# Fitting a helical minibinder to PabA

Let's start with an arginine. It sits on a strand of our target, PabA from Lactobillales, and is the only positively charged residue in a site built mostly from helices.

Here is the target: MRLLLIDNYDSFTYLLVQYFEELACDLTVVTESENLSQVIRTSPDLICQIYDAIIISPGPKTPKEALFSHEVVQIYAGKLPLLGICLGQQVIAECFGGQVIRGEKPMHGKISQITHSGQGIFAGLSQNLRVARYHSLVVSQLPEDFIVDALSEDGVIQAFHHQKLNLWALQFHPESLITEHGHEMLKNFLKQV

And here is our 84-residue starting binder: GNPRFKRLLKKLLKAVGKDMEEAIKLTEEIVKVILKHPKETKDFERDLKDLAEAAKGLPPEAESFMQVLIELLKIVIKAVKIAQ

Predicted starting complex, target first:
Amino acid sequence: MRLLLIDNYDSFTYLLVQYFEELACDLTVVTESENLSQVIRTSPDLICQIYDAIIISPGPKTPKEALFSHEVVQIYAGKLPLLGICLGQQVIAECFGGQVIRGEKPMHGKISQITHSGQGIFAGLSQNLRVARYHSLVVSQLPEDFIVDALSEDGVIQAFHHQKLNLWALQFHPESLITEHGHEMLKNFLKQV
Amino acid sequence: GNPRFKRLLKKLLKAVGKDMEEAIKLTEEIVKVILKHPKETKDFERDLKDLAEAAKGLPPEAESFMQVLIELLKIVIKAVKIAQ
């Protein structure tokens, strides 16, 4: 399975690549400054012939500043399966008219427990999973066409998906060693491709 | 090898740096040829090496763009090899 990873200059990009490679995926990693980004913007039919899904990485910027990731969501939503992680989740929410705000406390490697749907990305997983959080921004409102898939104990949206489009989003970091069943969550996403 | 594949690569070399829209359309056609001829992947790999060498004669921006297109084509070839 071939994946296109949109890198928002994330410190953990290599870990995310490794997790998907352990699931037998081949990844192409691209930043907005590389020549491939021009092909991604101008030639979606070619990209859809080559790649099976797109991953939008975490990153240090706000979702409003992640311009290339916004373009990717706008072009490829409904054309390829998408998974947004942390910043990538926030970009997906914003592209569809959701609200992203500063959370009550910045999360710098905090462990939280999540309750989840038991479906989709969370199929076959036990409740109250421990997850790693590295974010100061949260999705406060989702558009009508999205379903919440997980909440942390503080009531923060930790996962969602689109009702009709193959769009999935995680606020926490499945690639962290702290996160329980991160490989299984990514494997479950790949089953949706 | 495959005469159509080689002809398309020659056209691609001419189009890169002059007409990006034509270069993309040619690349899409080349992808279709690769998918239709899964047993010719070794020949395709050799022809792509020849294309990369020929592309060294292009201006730097055109050579860089050709390298992107070649990498995309290599990904398709790898996928075809794995599916066998």

Every structure and binding outcome here is computed rather than measured.

The binder's second helix lies against the target's Val39, Ser43, Leu46 and Gln49. Its fourth helix runs from the target's Asn35 and Leu36, past Ile50, to Arg2 and Asp26. Each trial makes one mutation in the best binder so far, which we call the reference.

## 1. Glutamate 28 to aspartate

Glu28, on the binder's second helix, rests against the target's Leu46. As for shortening it to aspartate, the binder ends up with weaker predicted binding. No reliable pose emerges. Perhaps the shorter chain holds its charge too near the hydrophobic leucine. We keep glutamate.

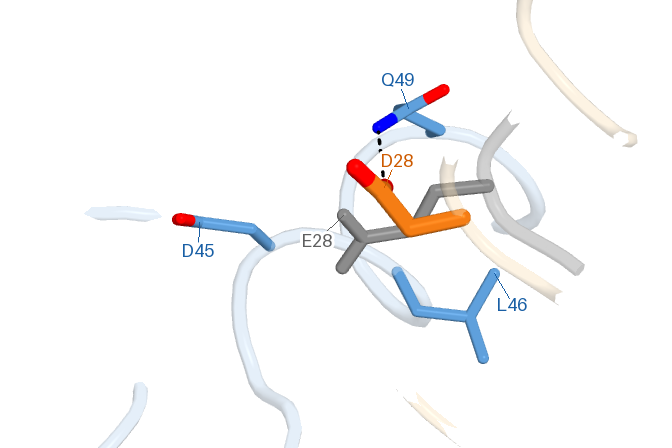
Glutamate 28 to aspartate, with the old side chain gray, the new one orange, and the target's Asp45, Leu46 and Gln49 blue. The close-ups each come from a single predicted structure, whose polar contacts are dashed; only those that persist from model to model count as bonds in the text.

## 2. Isoleucine 75 to histidine

On the fourth helix, the binder's Ile75 touches the target's Arg2 and Ile50. The binder with histidine here is predicted to underperform the reference. Its placement is uncertain, but a polar ring plausibly suits this spot less than an aliphatic side chain does. The reference stands.

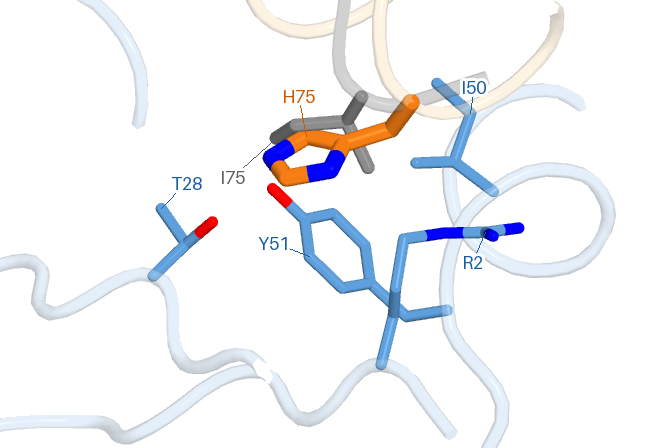
Isoleucine 75 to histidine, beside the target's Arg2, Thr28, Ile50 and Tyr51.

## 3. Lysine 32 to serine

The binder's Lys32, on the second helix, only grazes the target's Gln49. If serine goes in, we expect the variant to roughly match the reference. Serine grazes the same glutamine, while the binder's Ile75 loses touch with the target's Ile50. Position 32 looks peripheral, and we keep lysine.

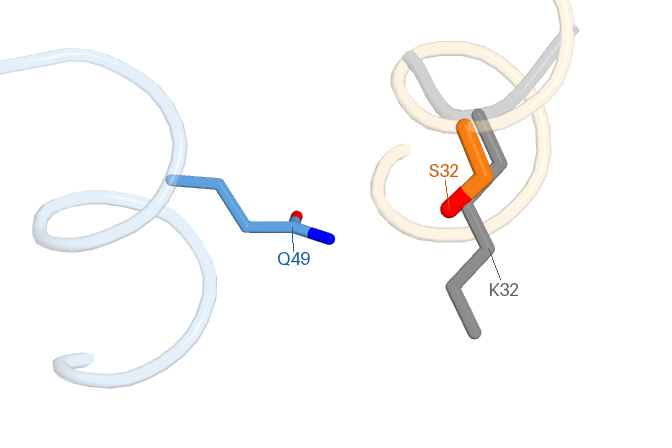
Lysine 32 to serine, beside the target's Gln49.

## 4. Glutamate 28 to serine

Back to the binder's Glu28, lying against the target's Leu46. Serine here seems, in the prediction, to help binding. The leucine contact gives way to hydrogen bonding with the target's Gln49, partly through backbone. Since aspartate is also short, the likely advantage is a small side chain that is polar but uncharged. Ser28 joins the reference.

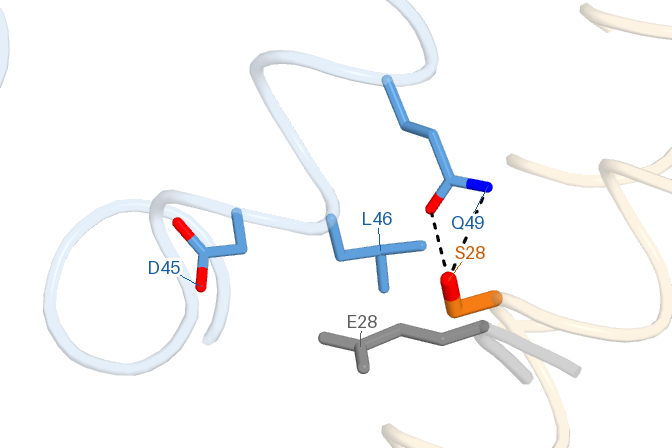
Glutamate 28 to serine, near the target's Asp45, Leu46 and Gln49.

## 5. Isoleucine 24 to tyrosine

Ile24, on the binder's second helix, now touches the target's Ser43 and Leu46. For the tyrosine variant, predicted affinity improves. The ring lies against the target's Val39 and Ser43, and the binder's Phe65 gains contact with the target's Asn35 and Gln38. A broad ring may cover this surface better. We carry Tyr24 forward.

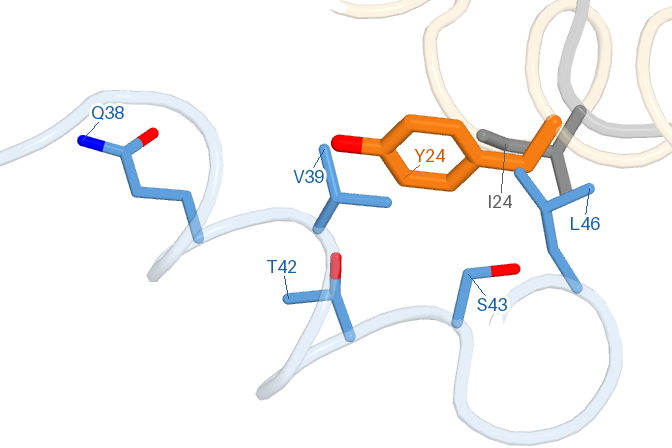
Isoleucine 24 to tyrosine, with the target's Gln38, Val39, Thr42, Ser43 and Leu46.

## 6. Valine 31 to phenylalanine

Further along that helix, the binder's Val31 meets the target's Gln49. As long as phenylalanine sits here, the binder is expected to fall far behind the reference. There is no dependable pose to inspect, though the ring probably needs more room than it has. Valine stays.

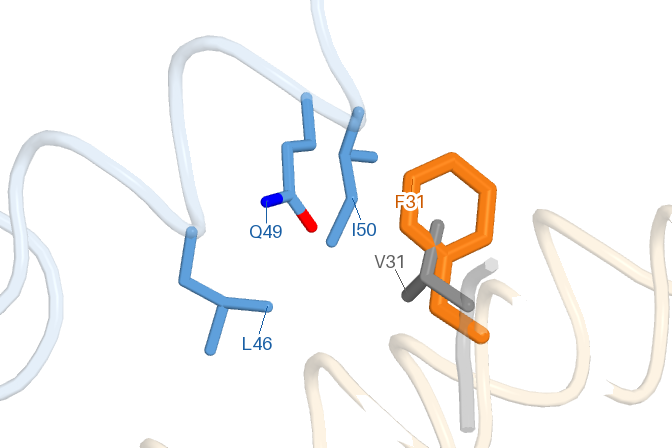
Valine 31 to phenylalanine, near the target's Leu46, Gln49 and Ile50.

## 7. Leucine 72 to tyrosine

Leu72, on the binder's fourth helix, nestles among the target's Leu36, Ile50 and Tyr51. With tyrosine instead, predicted binding ends up far worse. The binder cannot be placed with confidence. This hydrophobic cluster may have no space for a rigid ring, and we keep leucine.

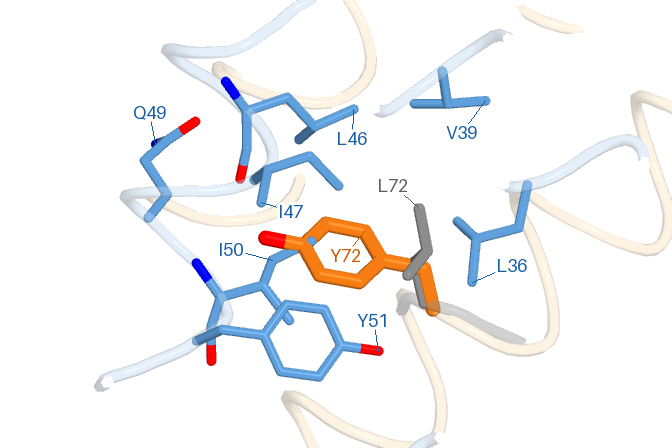
Leucine 72 to tyrosine, overlaid on the reference pose, with target residues including Leu36, Ile50 and Tyr51.

## 8. Tyrosine 24 to arginine

The binder's Tyr24 covers the target's Val39 and Ser43. The binder with arginine here is predicted to trail the reference by a wide margin. No convincing complex appears. Presumably a flexible, charged chain is a poor substitute for a ring lying on valine. Tyrosine remains.

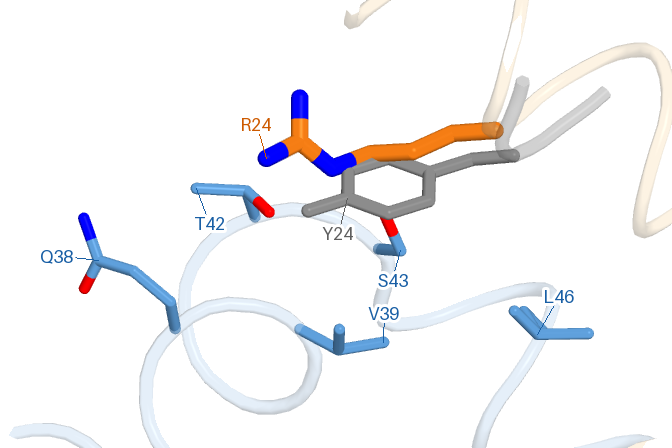
Tyrosine 24 to arginine, with target residues including Val39, Thr42 and Ser43.

## 9. Leucine 72 to phenylalanine

Consider again the binder's Leu72, against the target's Leu36, Ile50 and Tyr51. If phenylalanine replaces it, the reference is predicted to be much the better binder. The pose is again unresolved. Both rings fare badly, with or without a hydroxyl, which points to size or shape. Leucine stays.

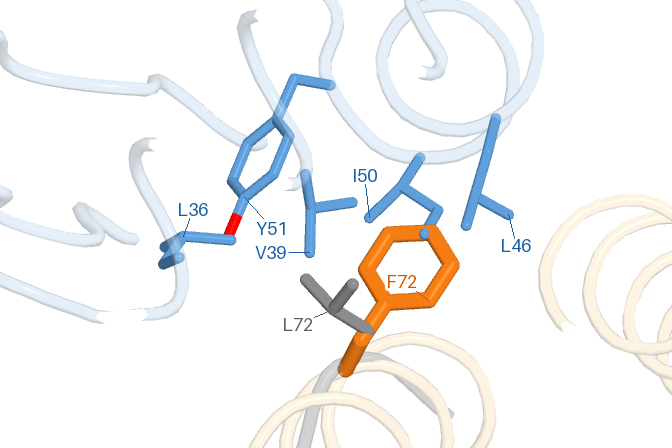
Leucine 72 to phenylalanine, overlaid on the reference pose, with the target's Leu36, Val39, Leu46, Ile50 and Tyr51.

## 10. Valine 68 to tyrosine

One helical turn away, the binder's Val68 touches the target's Asn35 and Leu36. Tyrosine here seems to hurt modelled binding severely. Without a trustworthy pose we can only infer the cause: a large ring may push the two surfaces apart. We keep valine.

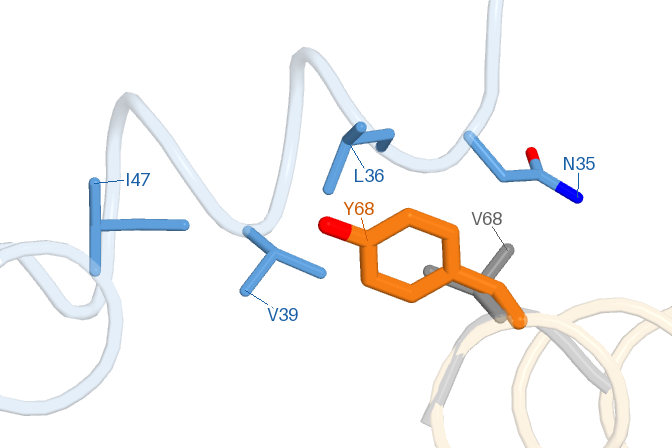
Valine 68 to tyrosine, overlaid on the reference pose, with the target's Asn35, Leu36, Val39 and Ile47.

## 11. Isoleucine 75 to valine

In our reference, the binder's Ile75 leans only on the target's Arg2. For the valine variant, computed affinity rises. Valine touches both Arg2 and Ile50 on the target. The binder's Val31 also reaches that isoleucine, and the binder's Tyr24 now rests against the target's Thr42 and hydrogen-bonds to it. Removing one carbon may let both helices settle more snugly. We adopt Val75.

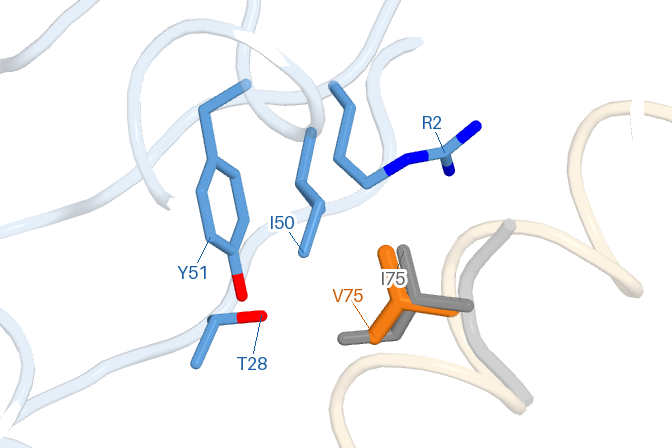
Isoleucine 75 to valine, beside the target's Arg2, Thr28, Ile50 and Tyr51.

## 12. Tyrosine 24 to phenylalanine

The binder's Tyr24 touches the target's Val39, Thr42 and Ser43, with a hydrogen bond to the threonine. As long as phenylalanine takes its place, we expect weaker binding than the reference. The ring still meets the valine and serine but loses the threonine entirely. Only the hydroxyl differs, so it probably contributes. Tyrosine stays.

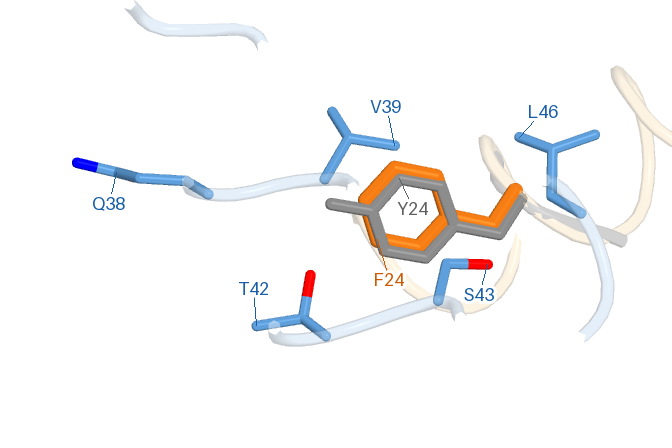
Tyrosine 24 to phenylalanine, with target residues including Val39, Thr42 and Ser43.

## 13. Phenylalanine 65 to methionine

Phe65, on the binder's fourth helix, lies against the target's Gln38 and Val39. As for methionine here, the binder ends up with stronger predicted binding. Methionine keeps only the glutamine contact, and the binder's Tyr24 stops packing against the target's Thr42, though their hydrogen bond survives. These contacts don't explain the gain. Met65 enters the reference.

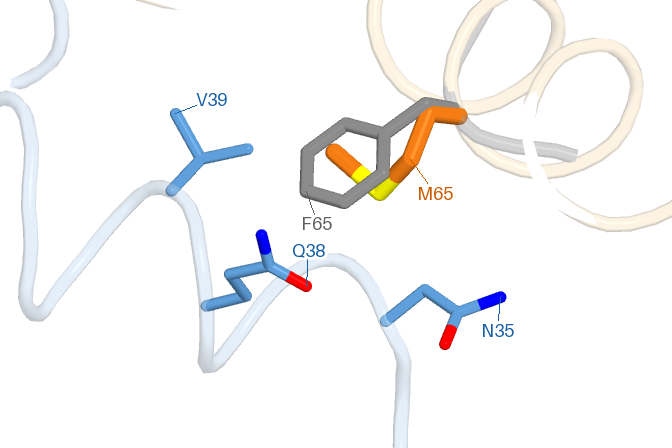
Phenylalanine 65 to methionine, near the target's Asn35, Gln38 and Val39.

## 14. Tyrosine 24 to arginine

In this updated reference, the binder's Tyr24 covers the target's Val39 and Ser43 and hydrogen-bonds to Thr42. The binder with arginine is predicted to fall far short of the reference. Again it finds no settled pose, likely because arginine cannot reproduce the ring's packing. We keep tyrosine.

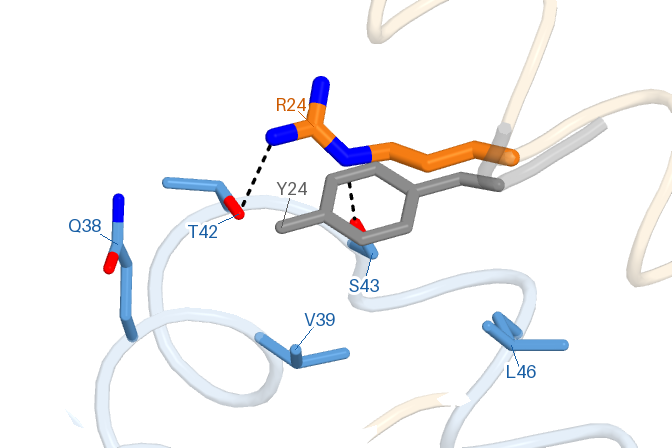
Tyrosine 24 to arginine, with the target's Gln38, Val39, Thr42, Ser43 and Leu46.

## 15. Serine 64 to asparagine

Ser64, on the binder's fourth helix, hydrogen-bonds to the target's Asn35. If we substitute asparagine, predicted binding stays about level with the reference. The new side chain merely brushes that partner, suggesting that the hydrogen bond adds little. Serine remains.

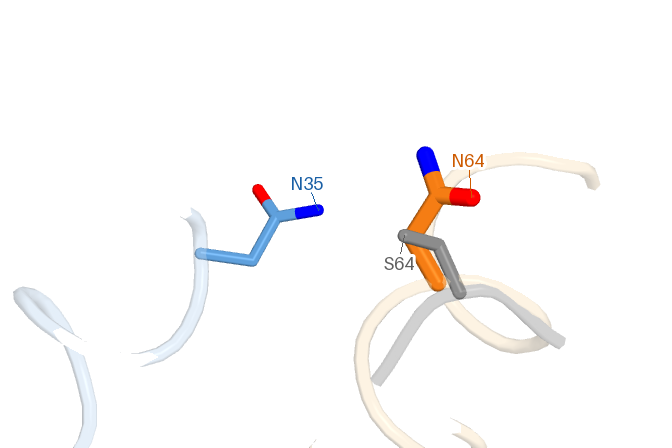
Serine 64 to asparagine, beside the target's Asn35.

## What this target wants

Our best design carries four mutations: isoleucine 24 to tyrosine, glutamate 28 to serine, phenylalanine 65 to methionine and isoleucine 75 to valine. It is predicted to bind far better than the start, with a confidently modelled interface.

Here is its sequence: GNPRFKRLLKKLLKAVGKDMEEAYKLTSEIVKVILKHPKETKDFERDLKDLAEAAKGLPPEAESMMQVLIELLKVVIKAVKIAQ

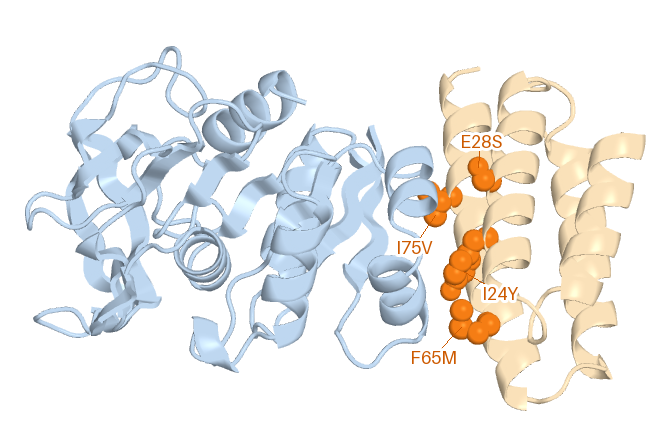
The final complex, with the target pale blue, the binder pale orange, and side chains that differ from the start as orange spheres.

On the binder's second helix, the predictions favor tyrosine at 24, offering a ring to the target's Val39 and Ser43 and a hydroxyl to its Thr42. They favor small, neutral serine at 28, hydrogen-bonded to the target's Gln49.

Around the target's Leu36 and Ile50, they favor compact aliphatic side chains: the binder's Val31, Val68, Leu72 and Val75. Methionine beats phenylalanine at binder position 65, for unclear reasons, while positions 32 and 64 tolerate the mutations tried. The binder's Lys78 retains its salt bridge to the target's Asp26, though no trial tests its value.

Finally, the predictions steer us away from aromatic rings at binder positions 31, 68 and 72, from arginine at 24 and, less strongly, from aspartate at 28 and histidine at 75.